# Substitutions in a minibinder against Ribonuclease T

The target is Ribonuclease T from Pseudomonadota.

Target sequence: MSDENEIFEEELDGSFPPGPRHPMARRFRGYLPVVVDVETGGFNAATDALLEIAAVTIGMDESGYLFPEHTYFFRVEPFEGANIEQAALEFTGIKLDHPLRMAVPEEQALTEIFRGIRKSLKSNGCKRAILVGHNSSFDLGFLNAAVNRSGVKRNPFHPFSSFDTATLAGLAYGQTVLAKACQTAGIEFDNREAHSARYDTEKTAELFCGIVNRWKEFGGWMEDDH

Starting binder: GSFSDIDGLDEDDFLFTADGDDSPESRALRVRLFKLVKAMKNTEDQETLFFAYKAVKYGGNFTTKQVEVMVKYMDKVVAKSDDPKLAALR

A model of the two together, with the target as the first chain:
Amino acid sequence: MSDENEIFEEELDGSFPPGPRHPMARRFRGYLPVVVDVETGGFNAATDALLEIAAVTIGMDESGYLFPEHTYFFRVEPFEGANIEQAALEFTGIKLDHPLRMAVPEEQALTEIFRGIRKSLKSNGCKRAILVGHNSSFDLGFLNAAVNRSGVKRNPFHPFSSFDTATLAGLAYGQTVLAKACQTAGIEFDNREAHSARYDTEKTAELFCGIVNRWKEFGGWMEDDH
Amino acid sequence: GSFSDIDGLDEDDFLFTADGDDSPESRALRVRLFKLVKAMKNTEDQETLFFAYKAVKYGGNFTTKQVEVMVKYMDKVVAKSDDPKLAALR
Repeated sequence: MSDENEIFEEELDGSFPPGPRHPMARRFRGYLPVVVDVETGGFNAATDALLEIAAVTIGMDESGYLFPEHTYFFRVEPFEGANIEQAALEFTGIKLDHPLRMAVPEEQALTEIFRGIRKSLKSNGCKRAILVGHNSSFDLGFLNAAVNRSGVKRNPFHPFSSFDTATLAGLAYGQTVLAKACQTAGIEFDNREAHSARYDTEKTAELFCGIVNRWKEFGGWMEDDH
Repeated sequence: GSFSDIDGLDEDDFLFTADGDDSPESRALRVRLFKLVKAMKNTEDQETLFFAYKAVKYGGNFTTKQVEVMVKYMDKVVAKSDDPKLAALR
């Protein structure tokens, strides 16, 4: 039985930069964008429950355009001692004791999500994931707190760097509100499905891809060919 | 710093109805929510911060039921507060 080594130590010799078949690694200098959205029992990542988590990996086609790739979604059992505000439950409509909820512990949800992300890292020649979120510090904070509580190993995410689609949409469209940014981008946004981690994560992924792809069409990012 | 994203929100953003409910009652609740969010930008109350975050992310894109929940809980904070700006909202 092999002992697990950290995948993010230098497995690749630094003398061989990613080849042409790894355009995502070239685009973001070894980072794979991964969109994350959470639903929570309150605002405070240290004390309040993580209740849902969704993640969407981002792919790149042969022409260099980004697209949402794989969606992962888990309902999460509150960690032992977690605070859950009644206001948050009433707002979200989450029923913690519903027999069909099928929630899993934080460790299981994170292990499954991180396993899927690591597959995408390998196929794209990327060394790390970078979190993408709408107001990304909120989602990154809850993710990091859950990793710390659960002790999950081989976390692929950068601990503090993220892409924020609110900022990106502000630049691209002059809109920082998720629904308005999507509408301006020509992305269908069904207001009745909003506020679920899965739906919002997928729409944020479409928005992120759309902004980066629009930037590519305007001349793209600068790359030193020398 | 302050919660400057809340300062960028506009009352008209809160009149948008995710569920299509344009009733005078829904409109009054949405105006109330806007006033509550703007007044509470420096609050330490965790429920209020949760809703301020939702307002920044979604603007006013809430169903009338969601607005009712937000106003219900934020009004409880207003009722207990010694802050003169919040007391003015009673």

All structures here are predicted, and every effect on binding is inferred from the computed interface rather than measured.

## 1. D19Y+L49F+F51L+G59I

D19Y+L49F+F51L+G59I is predicted to be strongly deleterious. In the starting binder, L49 and F51 of helix 3 rest on target F43 and A87/F91, respectively, while loop residues D19 and G59 graze target R192 and V177. The mutant cannot be placed reliably, so its contacts are unknown. Losing the F51 ring or crowding a glycine position could each contribute.

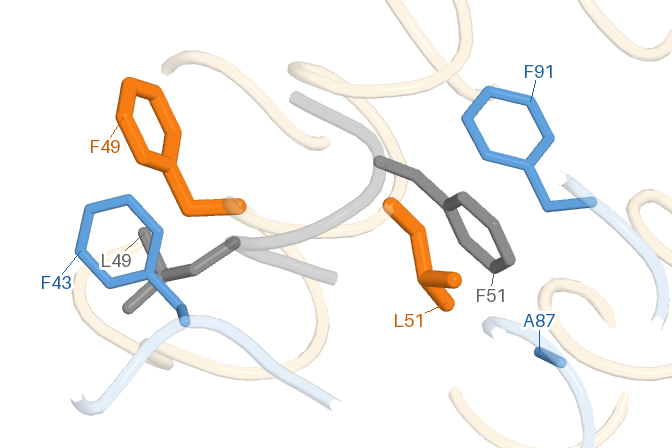
Binder F51L and L49F beside target F43, A87 and F91, with old side chains gray, new ones orange and target residues blue. Dashes in these pictures mark polar contacts in a single prediction; the text counts only contacts that most of the models share.

## 2. E47Q+Y73T

The prediction for E47Q+Y73T is also strongly deleterious. Binder E47, in helix 3, lies near the like charge of target E85, and Y73, in helix 4, covers target Q86, A87 and E90, hydrogen bonding to the last. Glutamine should relieve the repulsion, but threonine lacks tyrosine's reach. No dependable complex emerges to separate these effects.

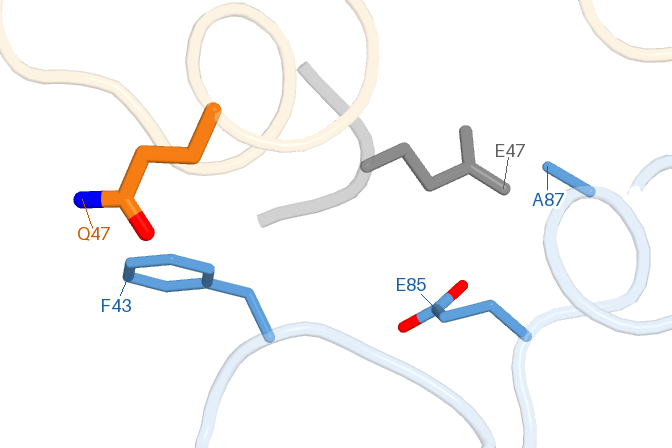
Binder E47Q, superposed on the earlier pose, near target F43, E85 and A87.

## 3. E44D+E47M+Y58H+N61V

E44D+E47M+Y58H+N61V is predicted to be beneficial and becomes the running best. Binder M47 lays a neutral, flexible chain along target E85, A87 and A88, plausibly removing the repulsion. Binder H58 stays against target H195 but gives up the tyrosine's hydrogen bond to D200. In the following loop, V61 still touches target N191, without the asparagine's hydrogen bond, and keeps a backbone bond to H195. Binder loop position 44 makes no consistent contact either way. All four substitutions carry forward, and none can be credited alone.

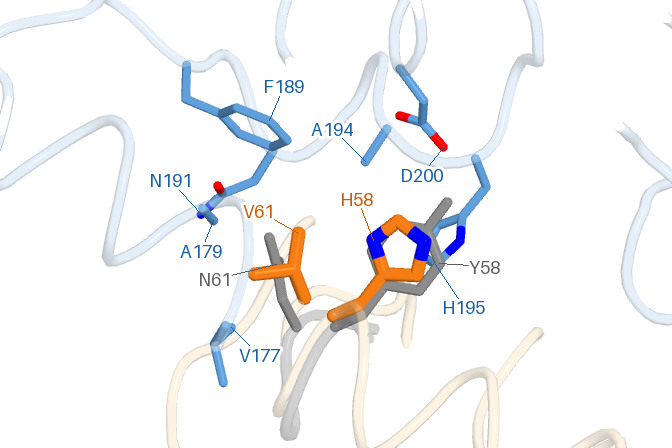
Binder N61V and Y58H among target residues including N191, H195 and D200.

## 4. L49V+F51Q+K54Y+F62Q

A large deleterious effect is predicted for L49V+F51Q+K54Y+F62Q. In the running best, L49 meets target F43, while F51, K54 and loop residue F62 gather around target F91, and K54 forms a salt bridge with target E39. The mutant has no trustworthy placement, but exchanging aromatic rings for amides and removing a paired charge probably undermines both the nonpolar and the electrostatic fit.

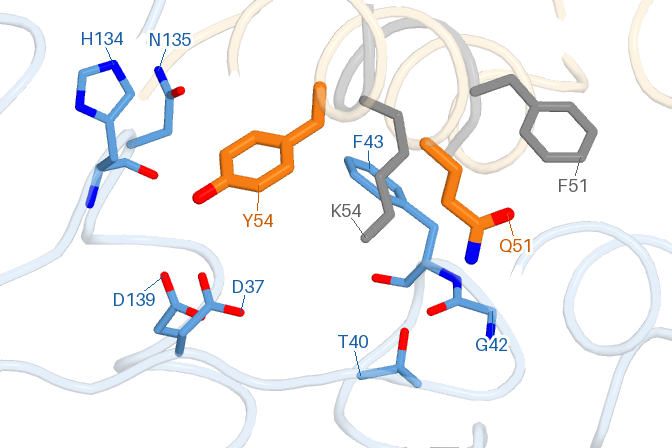
Binder K54Y and F51Q, superposed on the earlier pose, with target residues including D37, F43 and H134.

## 5. L49K+V56I

L49K+V56I, both in helix 3, is predicted to be neutral and is not kept. Binder K49 leans on target F43 as leucine does, presumably through its aliphatic stem. Binder position 56 remains at the fringe, brushing target N135 and V177. An added contact from binder F50 to target A88 brings no evident gain.

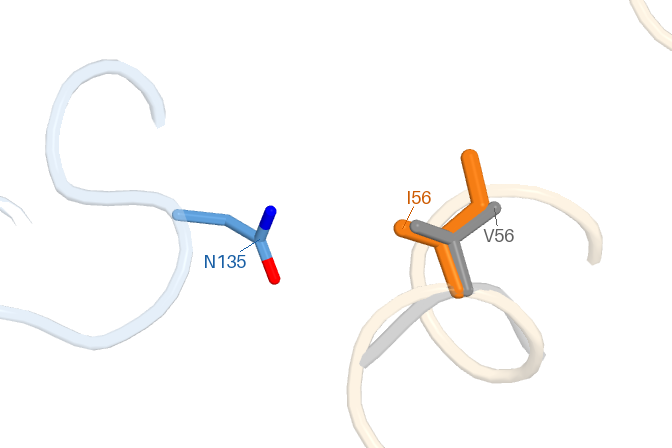
Binder V56I next to target N135.

## 6. Q46F+M47Y+F50L+K54R

The helix 3 mutant Q46F+M47Y+F50L+K54R is predicted to be markedly deleterious. Binder F50 sits against target G42, F43 and F138, whereas leucine only skims F43 and A88. Binder Y47 keeps just target A87 from the methionine's footprint. The new F46 reaches target G42, F43 and E85, and R54 preserves the salt bridge to target E39. The vacated F50 site is a reasonable suspect, though it is not isolated.

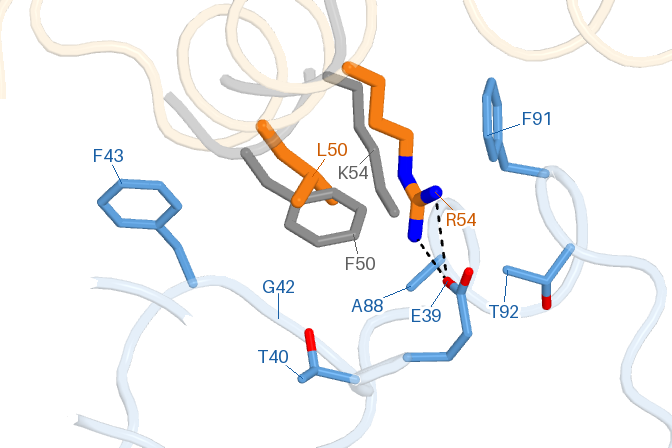
Binder F50L and K54R with target residues including E39, G42, F43 and F91.

## 7. M47V+V56A

M47V+V56A comes out neutral in the prediction, so the running best stands. Binder V47 retains target E85 but loses A87 and A88, while A56 grazes target N135, T176 and V177 as valine does. Methionine's longer reach therefore seems dispensable, and position 56 appears tolerant of modest changes in size.

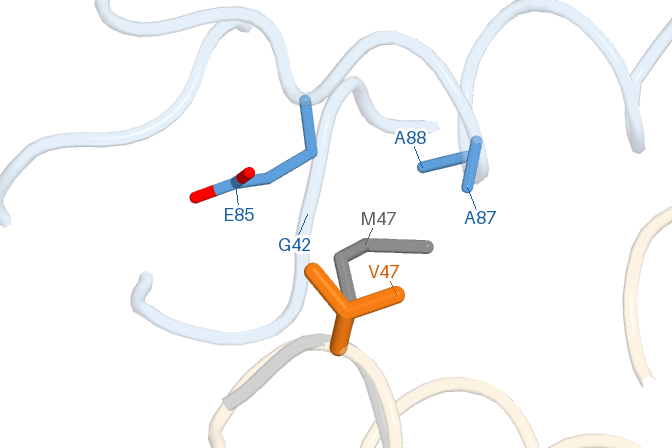
Binder M47V beside target G42, E85, A87 and A88.

## 8. S2D+M47L+V56A+V61P

S2D+M47L+V56A+V61P is predicted to be strongly deleterious. Binder P61 remains on target N191, but the backbone hydrogen bond to H195 disappears. Proline lacks an amide hydrogen and restricts the backbone, so it may distort this loop. Binder L47 retains only target A87, A56 stays peripheral, and position 2 remains unengaged. A new hydrogen bond from binder H58 to target D200 does not rescue the mutant.

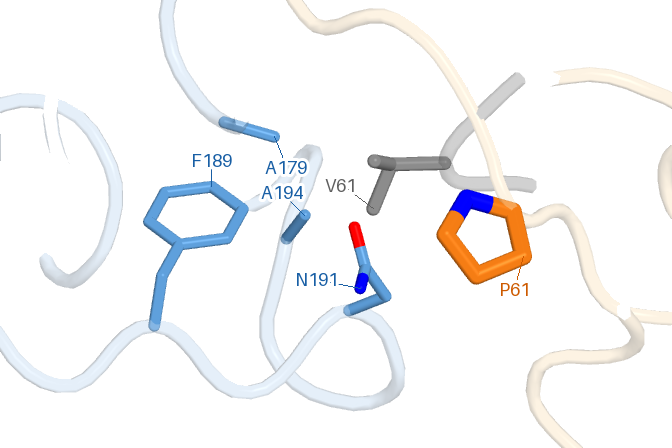
Binder V61P near target A179, F189, N191 and A194.

## 9. A18R+L49Y

For A18R+L49Y, the predicted effect is deleterious. Binder loop residue R18 keeps alanine's contact with target N191 and adds a hydrogen bond to the A194 backbone, while Y49 still lies on target F43. The contacts do not explain the decline.

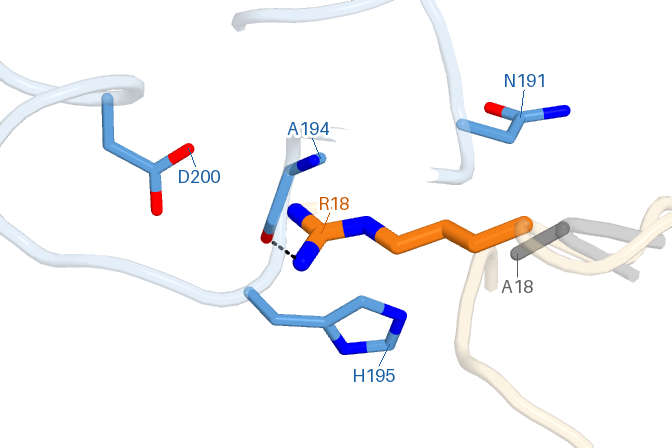
Binder A18R with target N191, A194, H195 and D200.

## 10. F50Y+H58I+Q66L+V69A

F50Y+H58I+Q66L+V69A is predicted to be highly deleterious. Binder Y50 trades target F138 for A88 and F91, and I58 leaves target H195 for F189, N191 and A194. In helix 4, L66 stays on target F91, but A69 loses F91 and hardly reaches E90. The backbone bond from binder V61 to target H195 also goes, suggesting that the interface shifts in several places together.

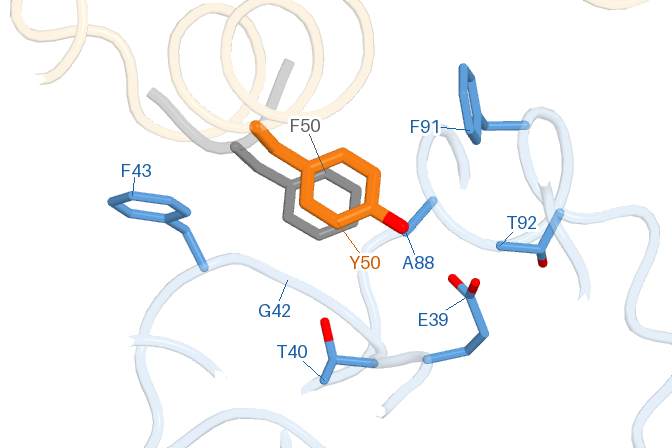
Binder F50Y among target residues including G42, F43, A88 and F91.

## 11. A18S+M47R+F51L+F62K

The prediction for A18S+M47R+F51L+F62K is severely deleterious. In the running best, A18 touches target N191, M47 lies along target E85, A87 and A88, and F51 and F62 flank target F91. Arginine might complement target E85, but the mutant cannot be positioned with confidence. Stripping aromatic partners from target F91, as in mutant 4, is a plausible cause.

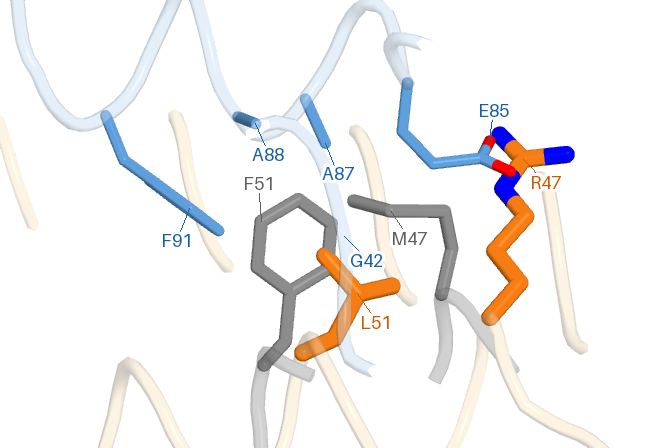
Binder M47R and F51L near target residues including E85, A87 and F91.

## 12. L49I+F51L+F62L+V69L

L49I+F51L+F62L+V69L is predicted to be strongly deleterious, although every position stays hydrophobic. Binder I49 keeps target F43, but L51 loses target A87 and only brushes F91. Binder L62 lets go of target H195, and L69 of target F91. This patch seems to need particular shapes, with leucine a poor stand-in for broad, flat rings.

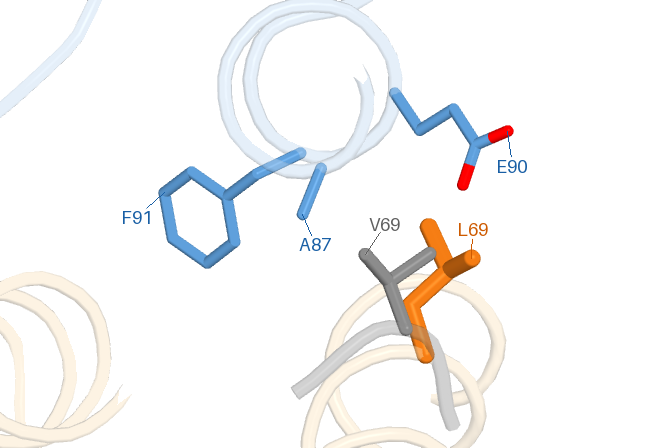
Binder V69L beside target A87, E90 and F91.

## 13. F16E+L49K

F16E+L49K is predicted to be beneficial, and both substitutions join the running best. Binder loop residue F16 has no lasting contact, whereas glutamate just reaches target K180, an opposite charge. Binder K49 retains target F43. Elsewhere, binder F3 gains a backbone hydrogen bond to target T176, and F50 picks up target A88. L49K also appears in neutral mutant 5, which points toward F16E, though neither substitution is tested alone.

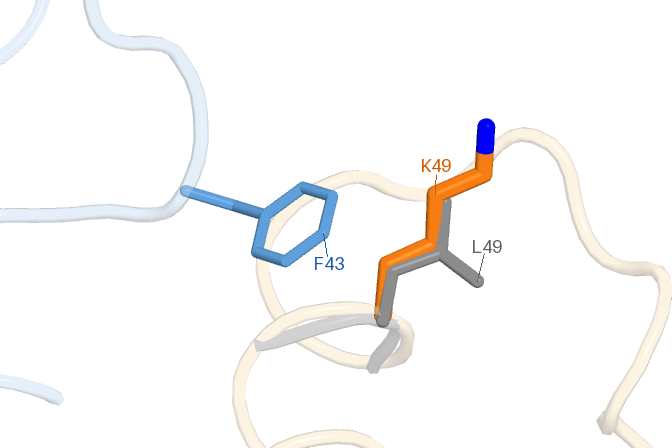
Binder L49K against target F43.

## 14. D19R+F62L

A deleterious effect is predicted for D19R+F62L. Binder D19 makes a backbone hydrogen bond with target R192, which arginine reduces to a glancing contact. Binder L62 keeps target F91 but loses H195, as in mutant 12. Binder E16 gains a salt bridge with target K180, apparently too little to offset these losses, the broken bond from F3 to target T176 and the retreat of A18 from target N191.

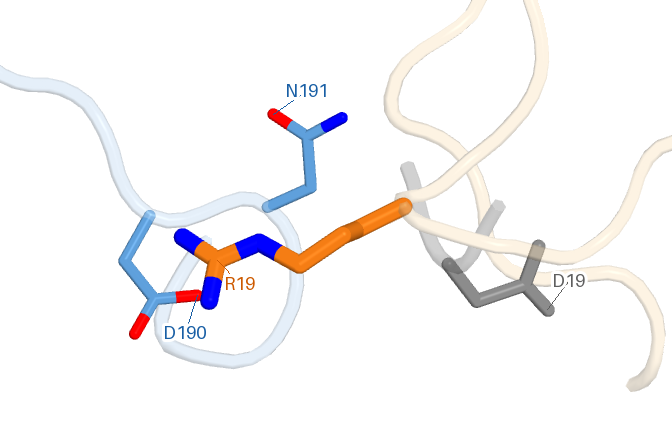
Binder D19R near target D190 and N191, with the old binder superposed on the new pose.

## 15. V61T+V69W

V61T+V69W is predicted to be strongly deleterious. Binder T61 meets target N191 much as valine does. The visible difference is in helix 4, where V69 fits against target A87, E90 and F91. Tryptophan abandons A87 and F91, touching target Q86 and hydrogen bonding to E90. The indole may be too large for this site, though a cost from threonine cannot be excluded.

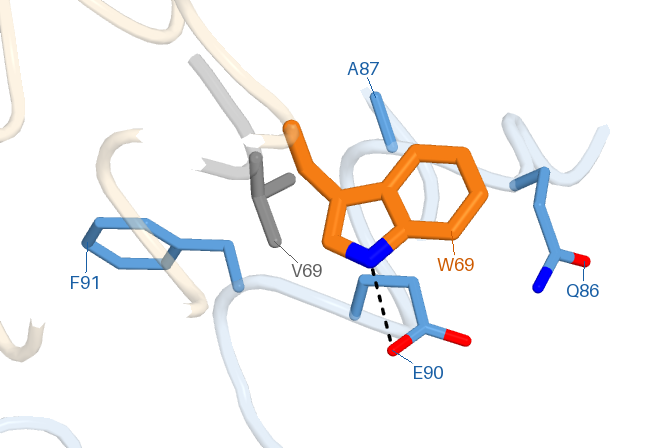
Binder V69W with target Q86, A87, E90 and F91.

## 16. Q46S+K57P+H58M+V69K

For Q46S+K57P+H58M+V69K, the prediction is sharply deleterious. Binder K57 forms salt bridges with target D37 and D200. Proline keeps the backbone bond to target L178 but forfeits that charge pairing, and may strain helix 3. Binder M58 leaves target H195 for H134 and D200, K69 retains only target E90, and S46 stays marginal at target F43. Binder K54 switches from target E39 to D37, as though covering for the missing lysine.

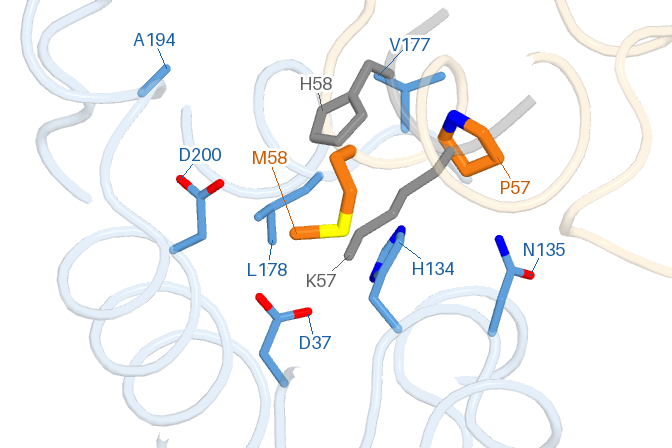
Binder K57P and H58M among target residues including D37, H134, L178 and D200.

## 17. F3I+Q66D

F3I+Q66D is predicted to be deleterious. In the binder's N-terminal loop, F3 lies against target T176 with a backbone hydrogen bond, while isoleucine makes no persistent contact. Binder D66 keeps target F91 and hydrogen bonds to H195, but binder H58 loses that same histidine, and K57 loses target H134. The new bond appears to replace an existing one rather than add to it.

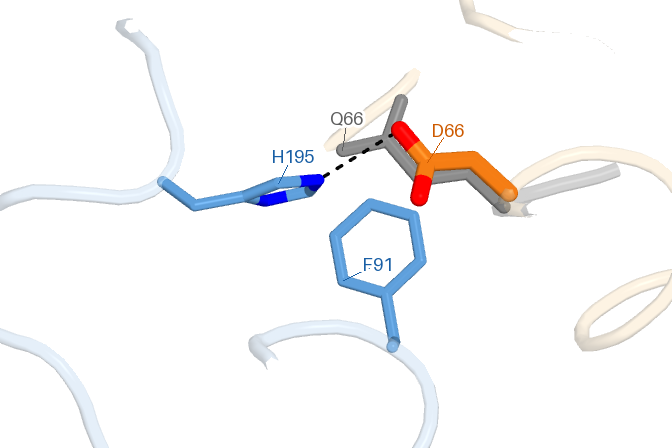
Binder Q66D beside target F91 and H195.

## The overall best and what the target wants

The best design by prediction is mutant 13, which carries F16E+E44D+E47M+L49K+Y58H+N61V relative to the start.

Final binder: GSFSDIDGLDEDDFLETADGDDSPESRALRVRLFKLVKAMKNTDDQMTKFFAYKAVKHGGVFTTKQVEVMVKYMDKVVAKSDDPKLAALR

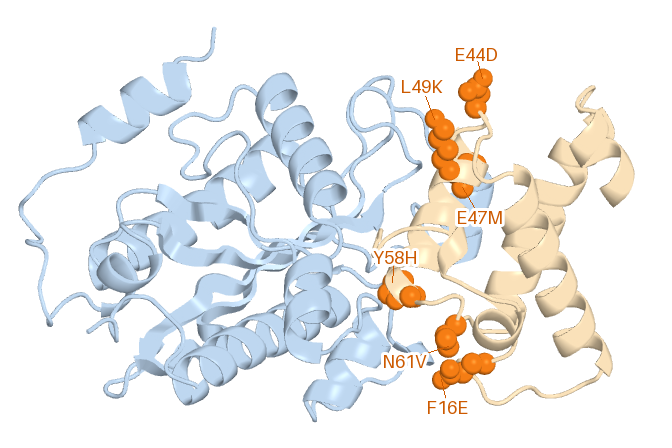
The final complex, with the target pale blue, the binder pale orange and side chains that differ from the start as orange spheres.

The predictions favor aromatic side chains against the target's own rings. Binder F50 and Y53 cover target F43 and F138, while F51 and F62, supported by Q66, V69 and M70, surround target F91. Valine appears well sized at 69, since every replacement loses target F91, although each comes with other substitutions.

They also favor complementary charge: binder K54 against target E39, K57 against target D37 and D200, and acidic D13 and E16 near target K180. Beside target E85, uncharged methionine or valine suits binder position 47. Binder H58 and F62 hold target H195, V61 and A18 meet target N191, and F3 rests on target T176. There is some latitude at binder 49, for leucine or lysine, and at 56, for aliphatic residues.

The predictions disfavor combinations that remove the binder's rings at 50, 51 or 62, resize 69, take the positive charge from 54 or 57, or put proline at 57 or 61. An extra hydrogen bond is a poor guide by itself, as several mutants gain one and are still predicted to be deleterious.